Reshaping a nanobody against a Vibrio lipoprotein

A lone tyrosine stands at one end of a site otherwise rich in leucine and phenylalanine, spread over helix and strand. The target is an ABC-type transport auxiliary lipoprotein component domain-containing protein from Vibrio, and the binder is a nanobody. All structures and outcomes here are computed, with no experimental confirmation.

Target sequence: MPHSVDAPKLEIEFEQFNGSYTGNAELKGSWKLGEKQGEFDIEEPLAEDGYPALVTALSQGLTSLLADIQQQAN

Starting nanobody: QVKLQQSGGGLVQPGGSLRLSCAASESSAVIYLYGWYRQAPGNQRELVATILNTGNTIYADSVKGRFTISRDNAKNTVYLQMNNLEPGDTAVYYCNLIIFTLDEFEQDYWGQGTQVTVSS

Structure prediction before any mutation:
Amino acid sequence: MPHSVDAPKLEIEFEQFNGSYTGNAELKGSWKLGEKQGEFDIEEPLAEDGYPALVTALSQGLTSLLADIQQQAN
Amino acid sequence: QVKLQQSGGGLVQPGGSLRLSCAASESSAVIYLYGWYRQAPGNQRELVATILNTGNTIYADSVKGRFTISRDNAKNTVYLQMNNLEPGDTAVYYCNLIIFTLDEFEQDYWGQGTQVTVSS
Repeated sequence: MPHSVDAPKLEIEFEQFNGSYTGNAELKGSWKLGEKQGEFDIEEPLAEDGYPALVTALSQGLTSLLADIQQQAN
Repeated sequence: QVKLQQSGGGLVQPGGSLRLSCAASESSAVIYLYGWYRQAPGNQRELVATILNTGNTIYADSVKGRFTISRDNAKNTVYLQMNNLEPGDTAVYYCNLIIFTLDEFEQDYWGQGTQVTVSS
């Protein structure tokens, strides 16, 4: 059975996906997976100044977000 | 396994334009975070721009207003349009893709690099 046809798709909308002047990555928005949905507001501290550290922190936030969604989908 | 195929670099005069492309092979990921990084000789690799598959972007201050990152969802391809190029933009440019899945940890892929040289 092809899972792309029958499986619910995860939809994510970001209201925020950026760094702040206070040294945090900010991930804020909403998600929908089938009939389930939720909102998120995640902050991850940057380990150091600079854009590579921002991308690292945003990636950590994305990993946390998906783990939270997975937990709620189960 | 994702493979990244880069194209589009070269030699250009100051003030000129180039467009870089990076095509990604198949993936079953939920979130795709594309990036362009660059590295000049003797320097650390630095971020140029990123884009999520949802369209959200981040630009380094040094390229804002001159460079535009974009993607073509149907072709699974990310682009970097570079305008008003300066000698300081001379570097090897690397495509990066981080994929995120519900069932797996993140996985990080890099293209092999393409040289951009801005010189009179």

Numbering runs sequentially along each chain, without an antibody scheme. Mutations are always in the binder, and each variant is compared with the working design, the best so far.

1. Is predicted binding gained or reduced with Phe100Tyr/Glu106Pro? Result: gained, by a wide margin. In CDR3, Tyr100 still packs against the target's helical Ser59 and Leu62, loses Leu66, and adds a hydrogen bond to Ser59. Pro106, like the glutamate before it, only grazes target Thr63, but may stiffen the loop. Either could be responsible, and both enter the working design.

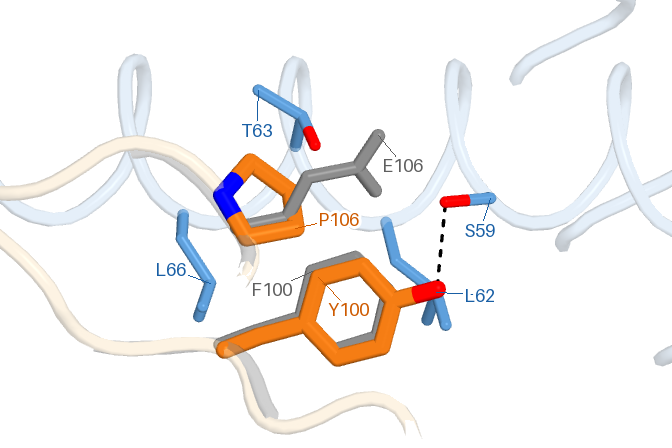
Phe100Tyr/Glu106Pro near Ser59, Leu62, Thr63 and Leu66, with old side chains gray, new ones orange and target residues blue. These views use one predicted model apiece and draw its polar contacts as dashes; the discussion ignores those that don't recur across predictions.

2. Does Thr50Val/Asn56Phe make a better binder in the model? Result: yes, plainly better. In CDR2, Val50 packs against target Val55, which threonine only brushed. Asn56 touched target Phe17, while Phe56 lies along the strand from Phe14 through Phe17. Both plausibly bury more nonpolar surface, and both are carried forward.

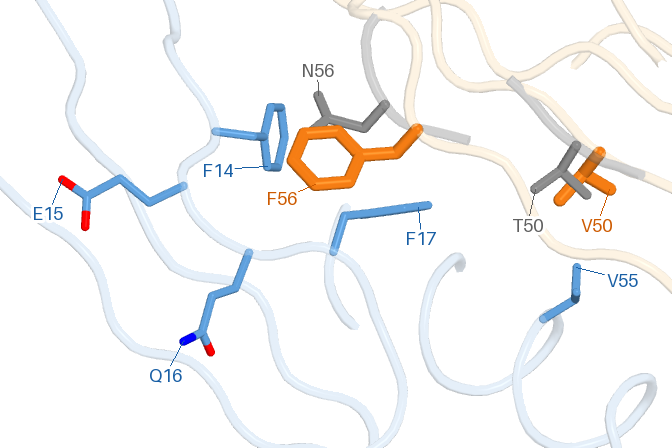
Thr50Val/Asn56Phe with target Phe14 through Phe17 and Val55.

3. Does Ile31Leu/Leu33Met gain or lose predicted affinity? Result: it loses affinity. In CDR1, Leu31 keeps target Phe14 and Leu62 but trades Ile12 for Leu66. Met33 meets target Phe17 as leucine did. Both remain hydrophobic, so shape may matter here as well as greasiness.

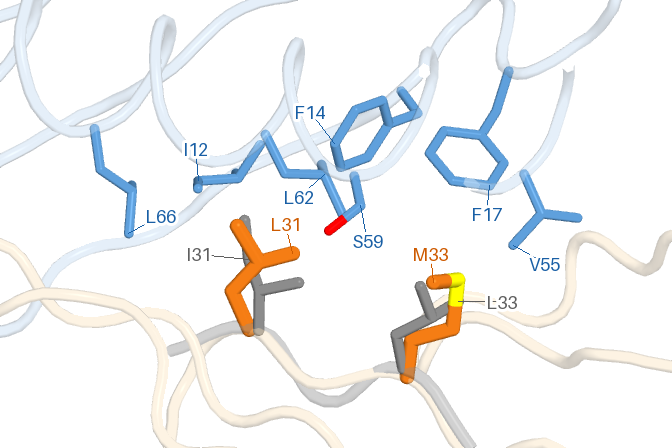
Ile31Leu/Leu33Met among target Ile12, Phe14, Phe17, Leu62 and Leu66.

4. Should Leu52Asp/Phe56Tyr be avoided? Result: yes, modelled binding drops sharply. Leu52 in CDR2 touched both target Phe14 and Phe17, whereas Asp52 keeps only Phe17. Tyr56 slides along to target Phe17 and Asn18. A carboxylate beside aromatic rings is a likely cost, though the two mutations are not separated.

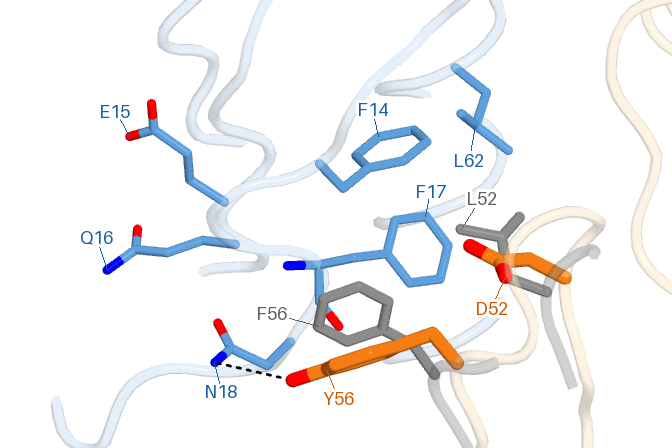
Leu52Asp/Phe56Tyr beside target Phe14 through Asn18.

5. How does Ile58Pro/Glu104Gly affect computed affinity? Result: affinity decreases. Ile58 in CDR2 covered the target's Tyr51, Leu54, Val55 and Leu58; proline keeps only the last and picks up Phe17. Framework Asp61 and Lys64 also let go of target Tyr51. Position 104 makes no steady contact either way, so lost helix packing is the more visible explanation.

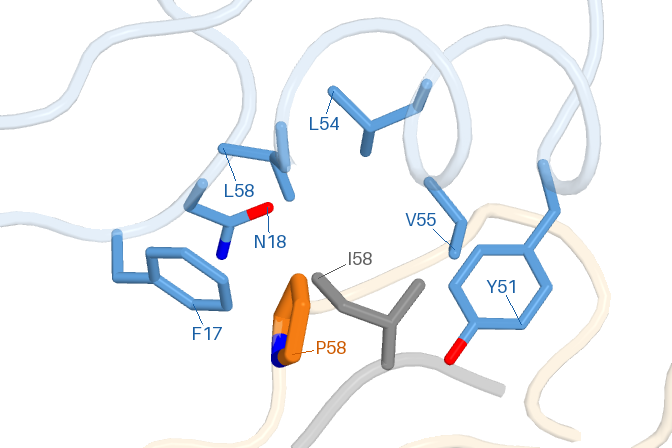
Ile58Pro with target Phe17, Tyr51, Leu54, Val55 and Leu58.

6. Would Tyr59Arg/Tyr100His count as affinity maturation? Result: no, it severely erodes predicted affinity. Binder position 59 hardly reaches target Tyr51 in either form. His100 preserves the hydrogen bond to target Ser59 but loses Thr63 and Leu66, suggesting that the bond alone is not enough.

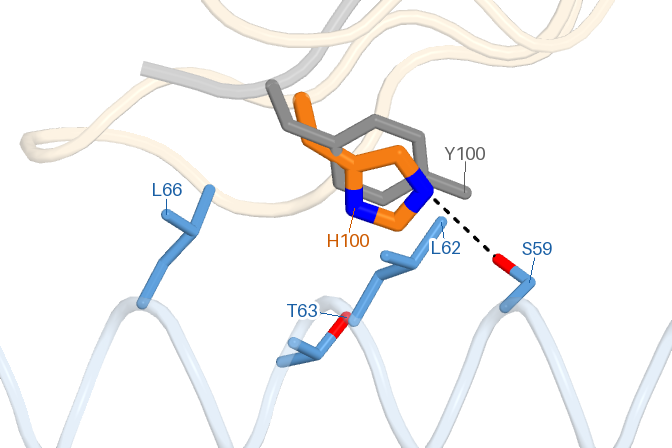
Tyr100His against target Ser59, Leu62, Thr63 and Leu66.

7. Is modelled binding gained or reduced with Leu33Ile/Thr54Val? Result: greatly reduced. Leu33 rested on target Phe17, and Thr54 in CDR2 skimmed Phe14. The variant has no reliable placement on the target, so contacts cannot explain why such conservative swaps cost so much.

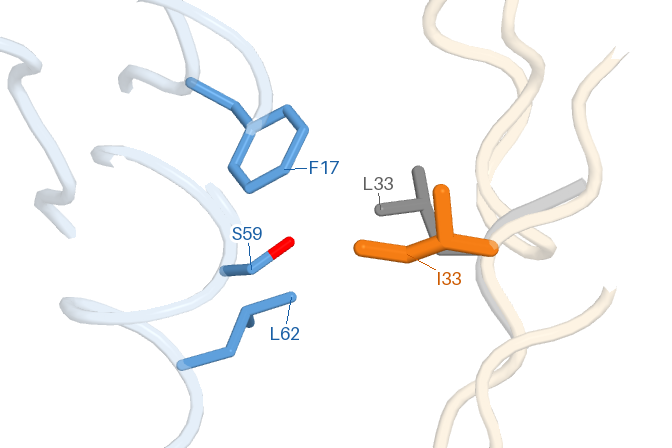
Leu33Ile near target Phe17, Ser59 and Leu62.

8. Is the Leu52Asp/Tyr59Phe version predicted to be a better binder? Result: no, a much poorer one. The nanobody docks differently: Asp52 leaves the target's two phenylalanines to hydrogen-bond with Thr63 and touch Leu66, while Phe59 grazes Gln70 instead of Tyr51. A second loss involving Asp52 suggests that this position needs its hydrocarbon.

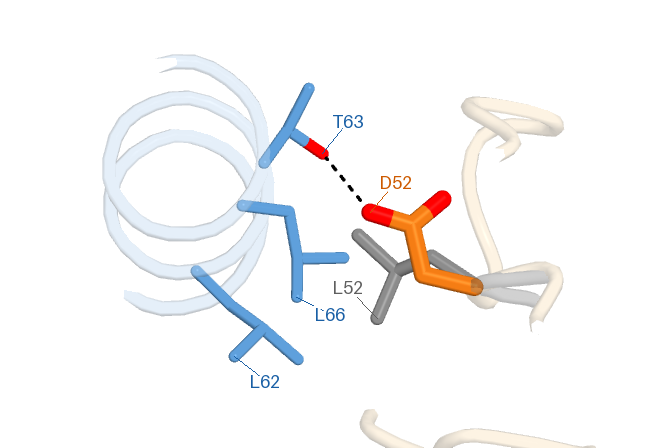
Leu52Asp near target Leu62, Thr63 and Leu66, with the old binder laid onto the new pose.

9. Does Phe56Ile/Tyr100Thr gain or lose affinity in the prediction? Result: it loses a great deal, and no trustworthy pose emerges. Phe56 covered the target's strand and Tyr100 its helix. Shorter, branched side chains probably cannot span the same surfaces, though their separate costs are unknown.

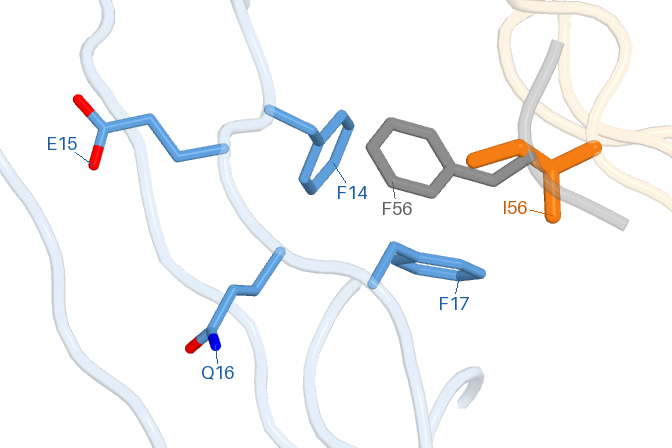
Phe56Ile beside target Phe14 through Phe17.

10. Should Leu33Ala/Thr101Pro be avoided? Result: yes, expected binding falls steeply, and the model cannot settle on a complex. Alanine removes most of the side chain that met target Phe17. Thr101 only brushed target Leu66, but proline there could distort CDR3 next to Tyr100.

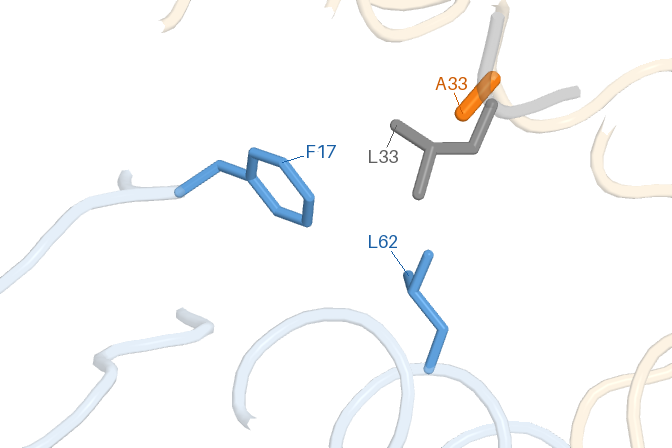
Leu33Ala near target Phe17 and Leu62, with the variant laid onto the earlier design's pose.

11. What does Phe56Tyr/Leu102Trp do to predicted affinity? Result: affinity decreases greatly. Tyr56 keeps its strand packing and adds hydrogen bonds to the backbone of target Phe14 and Glu15. Trp102 in CDR3 touches the same target residues as leucine: Leu10, Leu66, Ile69 and Gln70. These contacts do not explain the loss, although binder Val30 slips off Ile12 and Ile31 off Phe14, perhaps displaced by the added bulk.

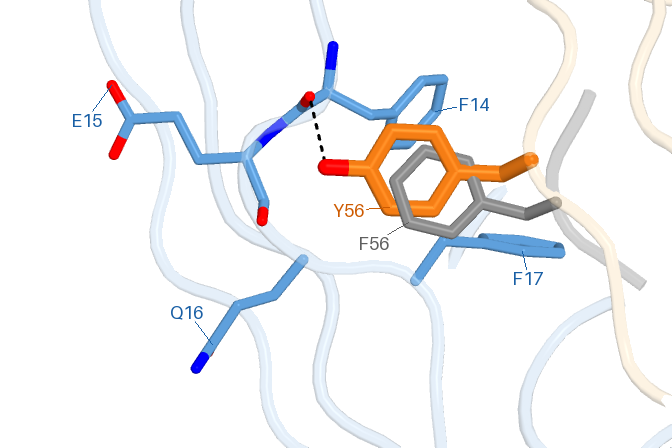
Phe56Tyr along target Phe14 through Phe17.

12. Is Val30Arg/Pro106His an affinity-maturing change? Result: no, computed affinity erodes badly, and the docking becomes uncertain. Val30 in CDR1 sat against target Leu10 and Ile12, an unlikely home for a long, charged arginine. His106 also replaces a proline that, in the working design, packs on target Thr63.

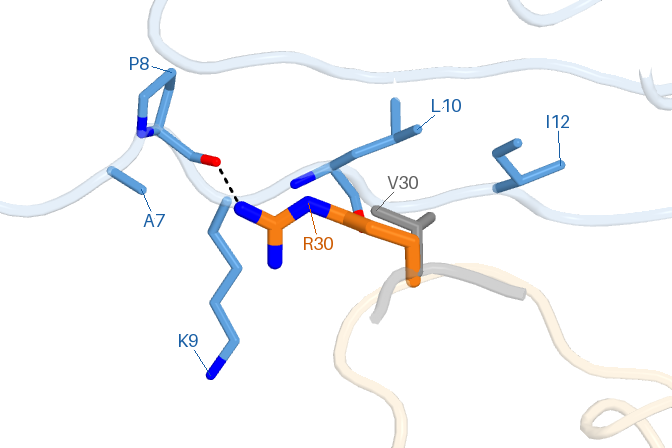
Val30Arg near target Ala7 through Leu10 and Ile12.

13. Is predicted binding gained or reduced with Thr54Ala/Asp103Gly? Result: gained. Ala54 packs against target Phe14, which threonine only skimmed. In CDR3, Asp103 hydrogen-bonded to target Gln70, and Gly103 does so through its backbone. Smaller residues may let the loops sit closer, and both join the working design.

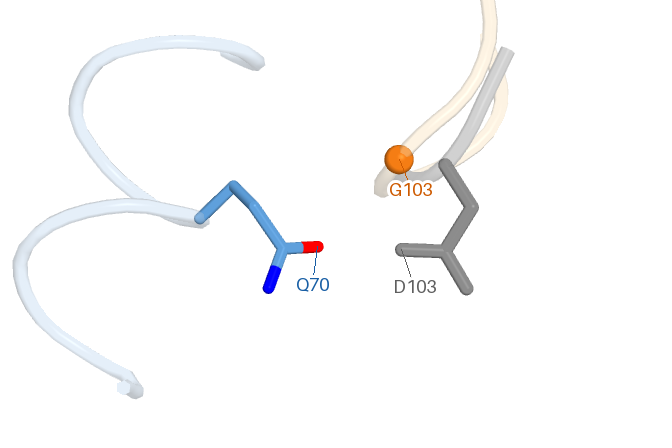
Asp103Gly beside target Gln70.

14. Does the model rate Ile31Glu/Leu33Gln as the better binder? Result: no, it is far poorer, with no dependable pose. Ile31 nestled among target Ile12, Phe14, Leu62 and Leu66, while Leu33 bridged Phe17 and Leu62. Burying charged or polar groups where strand meets helix would probably cost them their water with little in return.

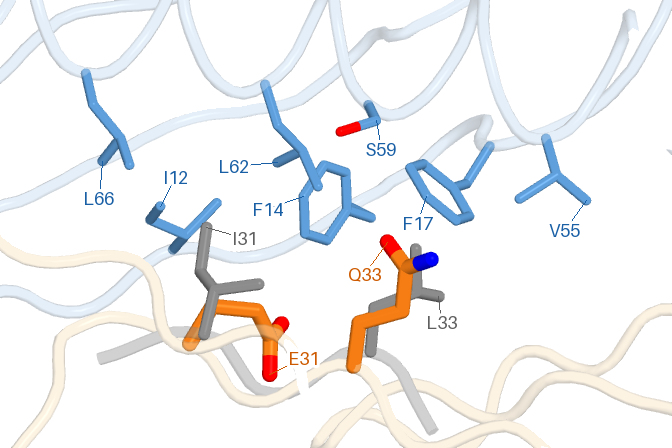
Ile31Glu/Leu33Gln among target Ile12, Phe14, Phe17, Leu62 and Leu66.

15. Does Thr101Asp/Gly103His gain or lose modelled affinity? Result: neither; affinity is roughly conserved. Asp101 grazes target Leu66 as threonine did. His103 keeps the backbone hydrogen bond to target Gln70 and adds side-chain bonding and packing, without evident benefit. This edge of the interface seems tolerant, and the working design stays as it is.

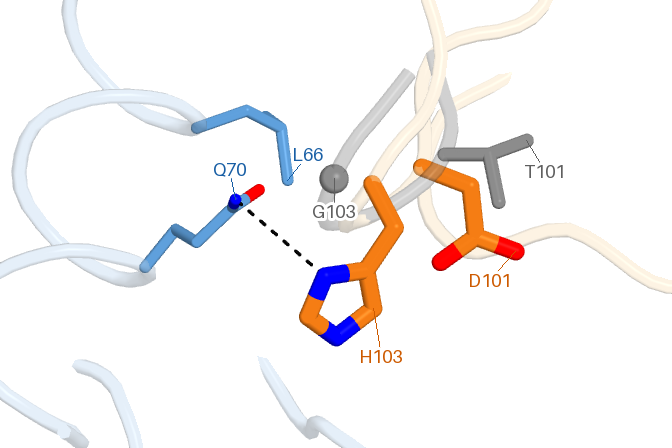
Thr101Asp/Gly103His near target Leu66 and Gln70.

16. Should Val30Leu/Leu102Lys be avoided? Result: yes, predicted binding drops heavily, and no convincing complex forms. Val30 and Leu102 both leaned on target Leu10, with Leu102 also reaching Leu66, Ile69 and Gln70. Lysine would bring charge into this largely nonpolar corner, and the larger Leu30 might crowd it.

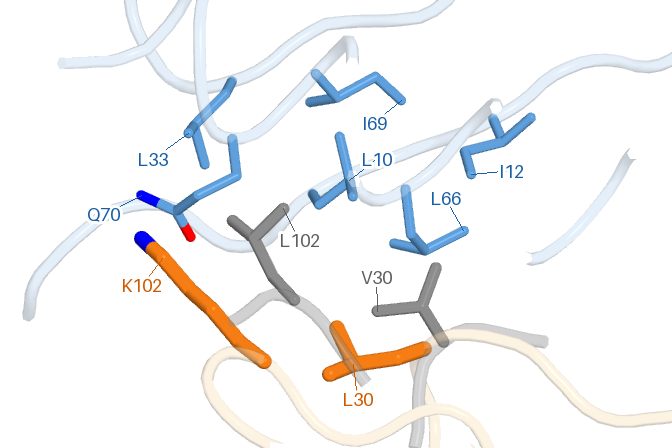
Val30Leu/Leu102Lys near target Leu10, Ile12, Leu66, Ile69 and Gln70, with the variant laid onto the earlier design's pose.

17. What is the computed effect of Ala54Trp/Tyr100His? Result: affinity decreases sharply. Trp54 adds target Phe17 to alanine's contact with Phe14, but binder Val30 and Ile31 lose their hold on the strand. His100 hydrogen-bonds to target Ser59, which Tyr100 no longer does in the working design, yet again gives up Thr63 and Leu66. Crowding and reduced helix coverage may both contribute.

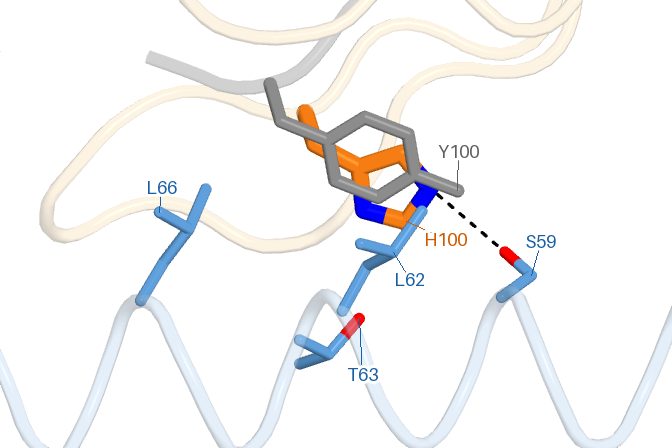
Tyr100His with target Ser59, Leu62, Thr63 and Leu66.

The best design overall is variant 13, carrying Thr50Val/Thr54Ala/Asn56Phe/Phe100Tyr/Asp103Gly/Glu106Pro. Its interface is confidently modelled, and it is predicted to bind far better than the starting nanobody.

Final sequence: QVKLQQSGGGLVQPGGSLRLSCAASESSAVIYLYGWYRQAPGNQRELVAVILNAGFTIYADSVKGRFTISRDNAKNTVYLQMNNLEPGDTAVYYCNLIIYTLGEFPQDYWGQGTQVTVSS

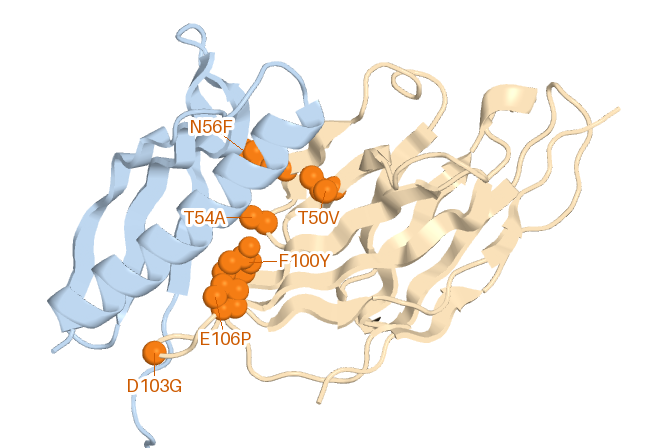
The whole final complex, with the target pale blue, the binder pale orange and side chains that differ from the start as orange spheres.

What does this target want from a binder? The predictions favor broad, well-fitted hydrophobic coverage of both strand and helix. On the binder, aliphatic Val30, Ile31, Leu33 and Leu52 cover target Leu10, Ile12, Phe14 and Phe17, with small Ala54 and aromatic Phe56 completing the strand contact. Binder Leu47, Val50 and Ile58 meet the helical patch around target Tyr51 and Val55, while Asp61 and Lys64 engage that tyrosine. In CDR3, the favored set is a large aromatic at 100 across target Leu62, Thr63 and Leu66, leucine at 102 by Ile69, a backbone hydrogen bond from 103 to Gln70, and proline at 106.

The predictions argue against charge at binder positions 30, 31, 52 and 102, smaller residues at 100, proline at 58, and tryptophan at 54 or 102. Even conservative swaps involving 31, 33 and 56 fare poorly, and extra hydrogen bonds do not guarantee a gain. Because every mutation came paired with another, these preferences remain inferences about each position.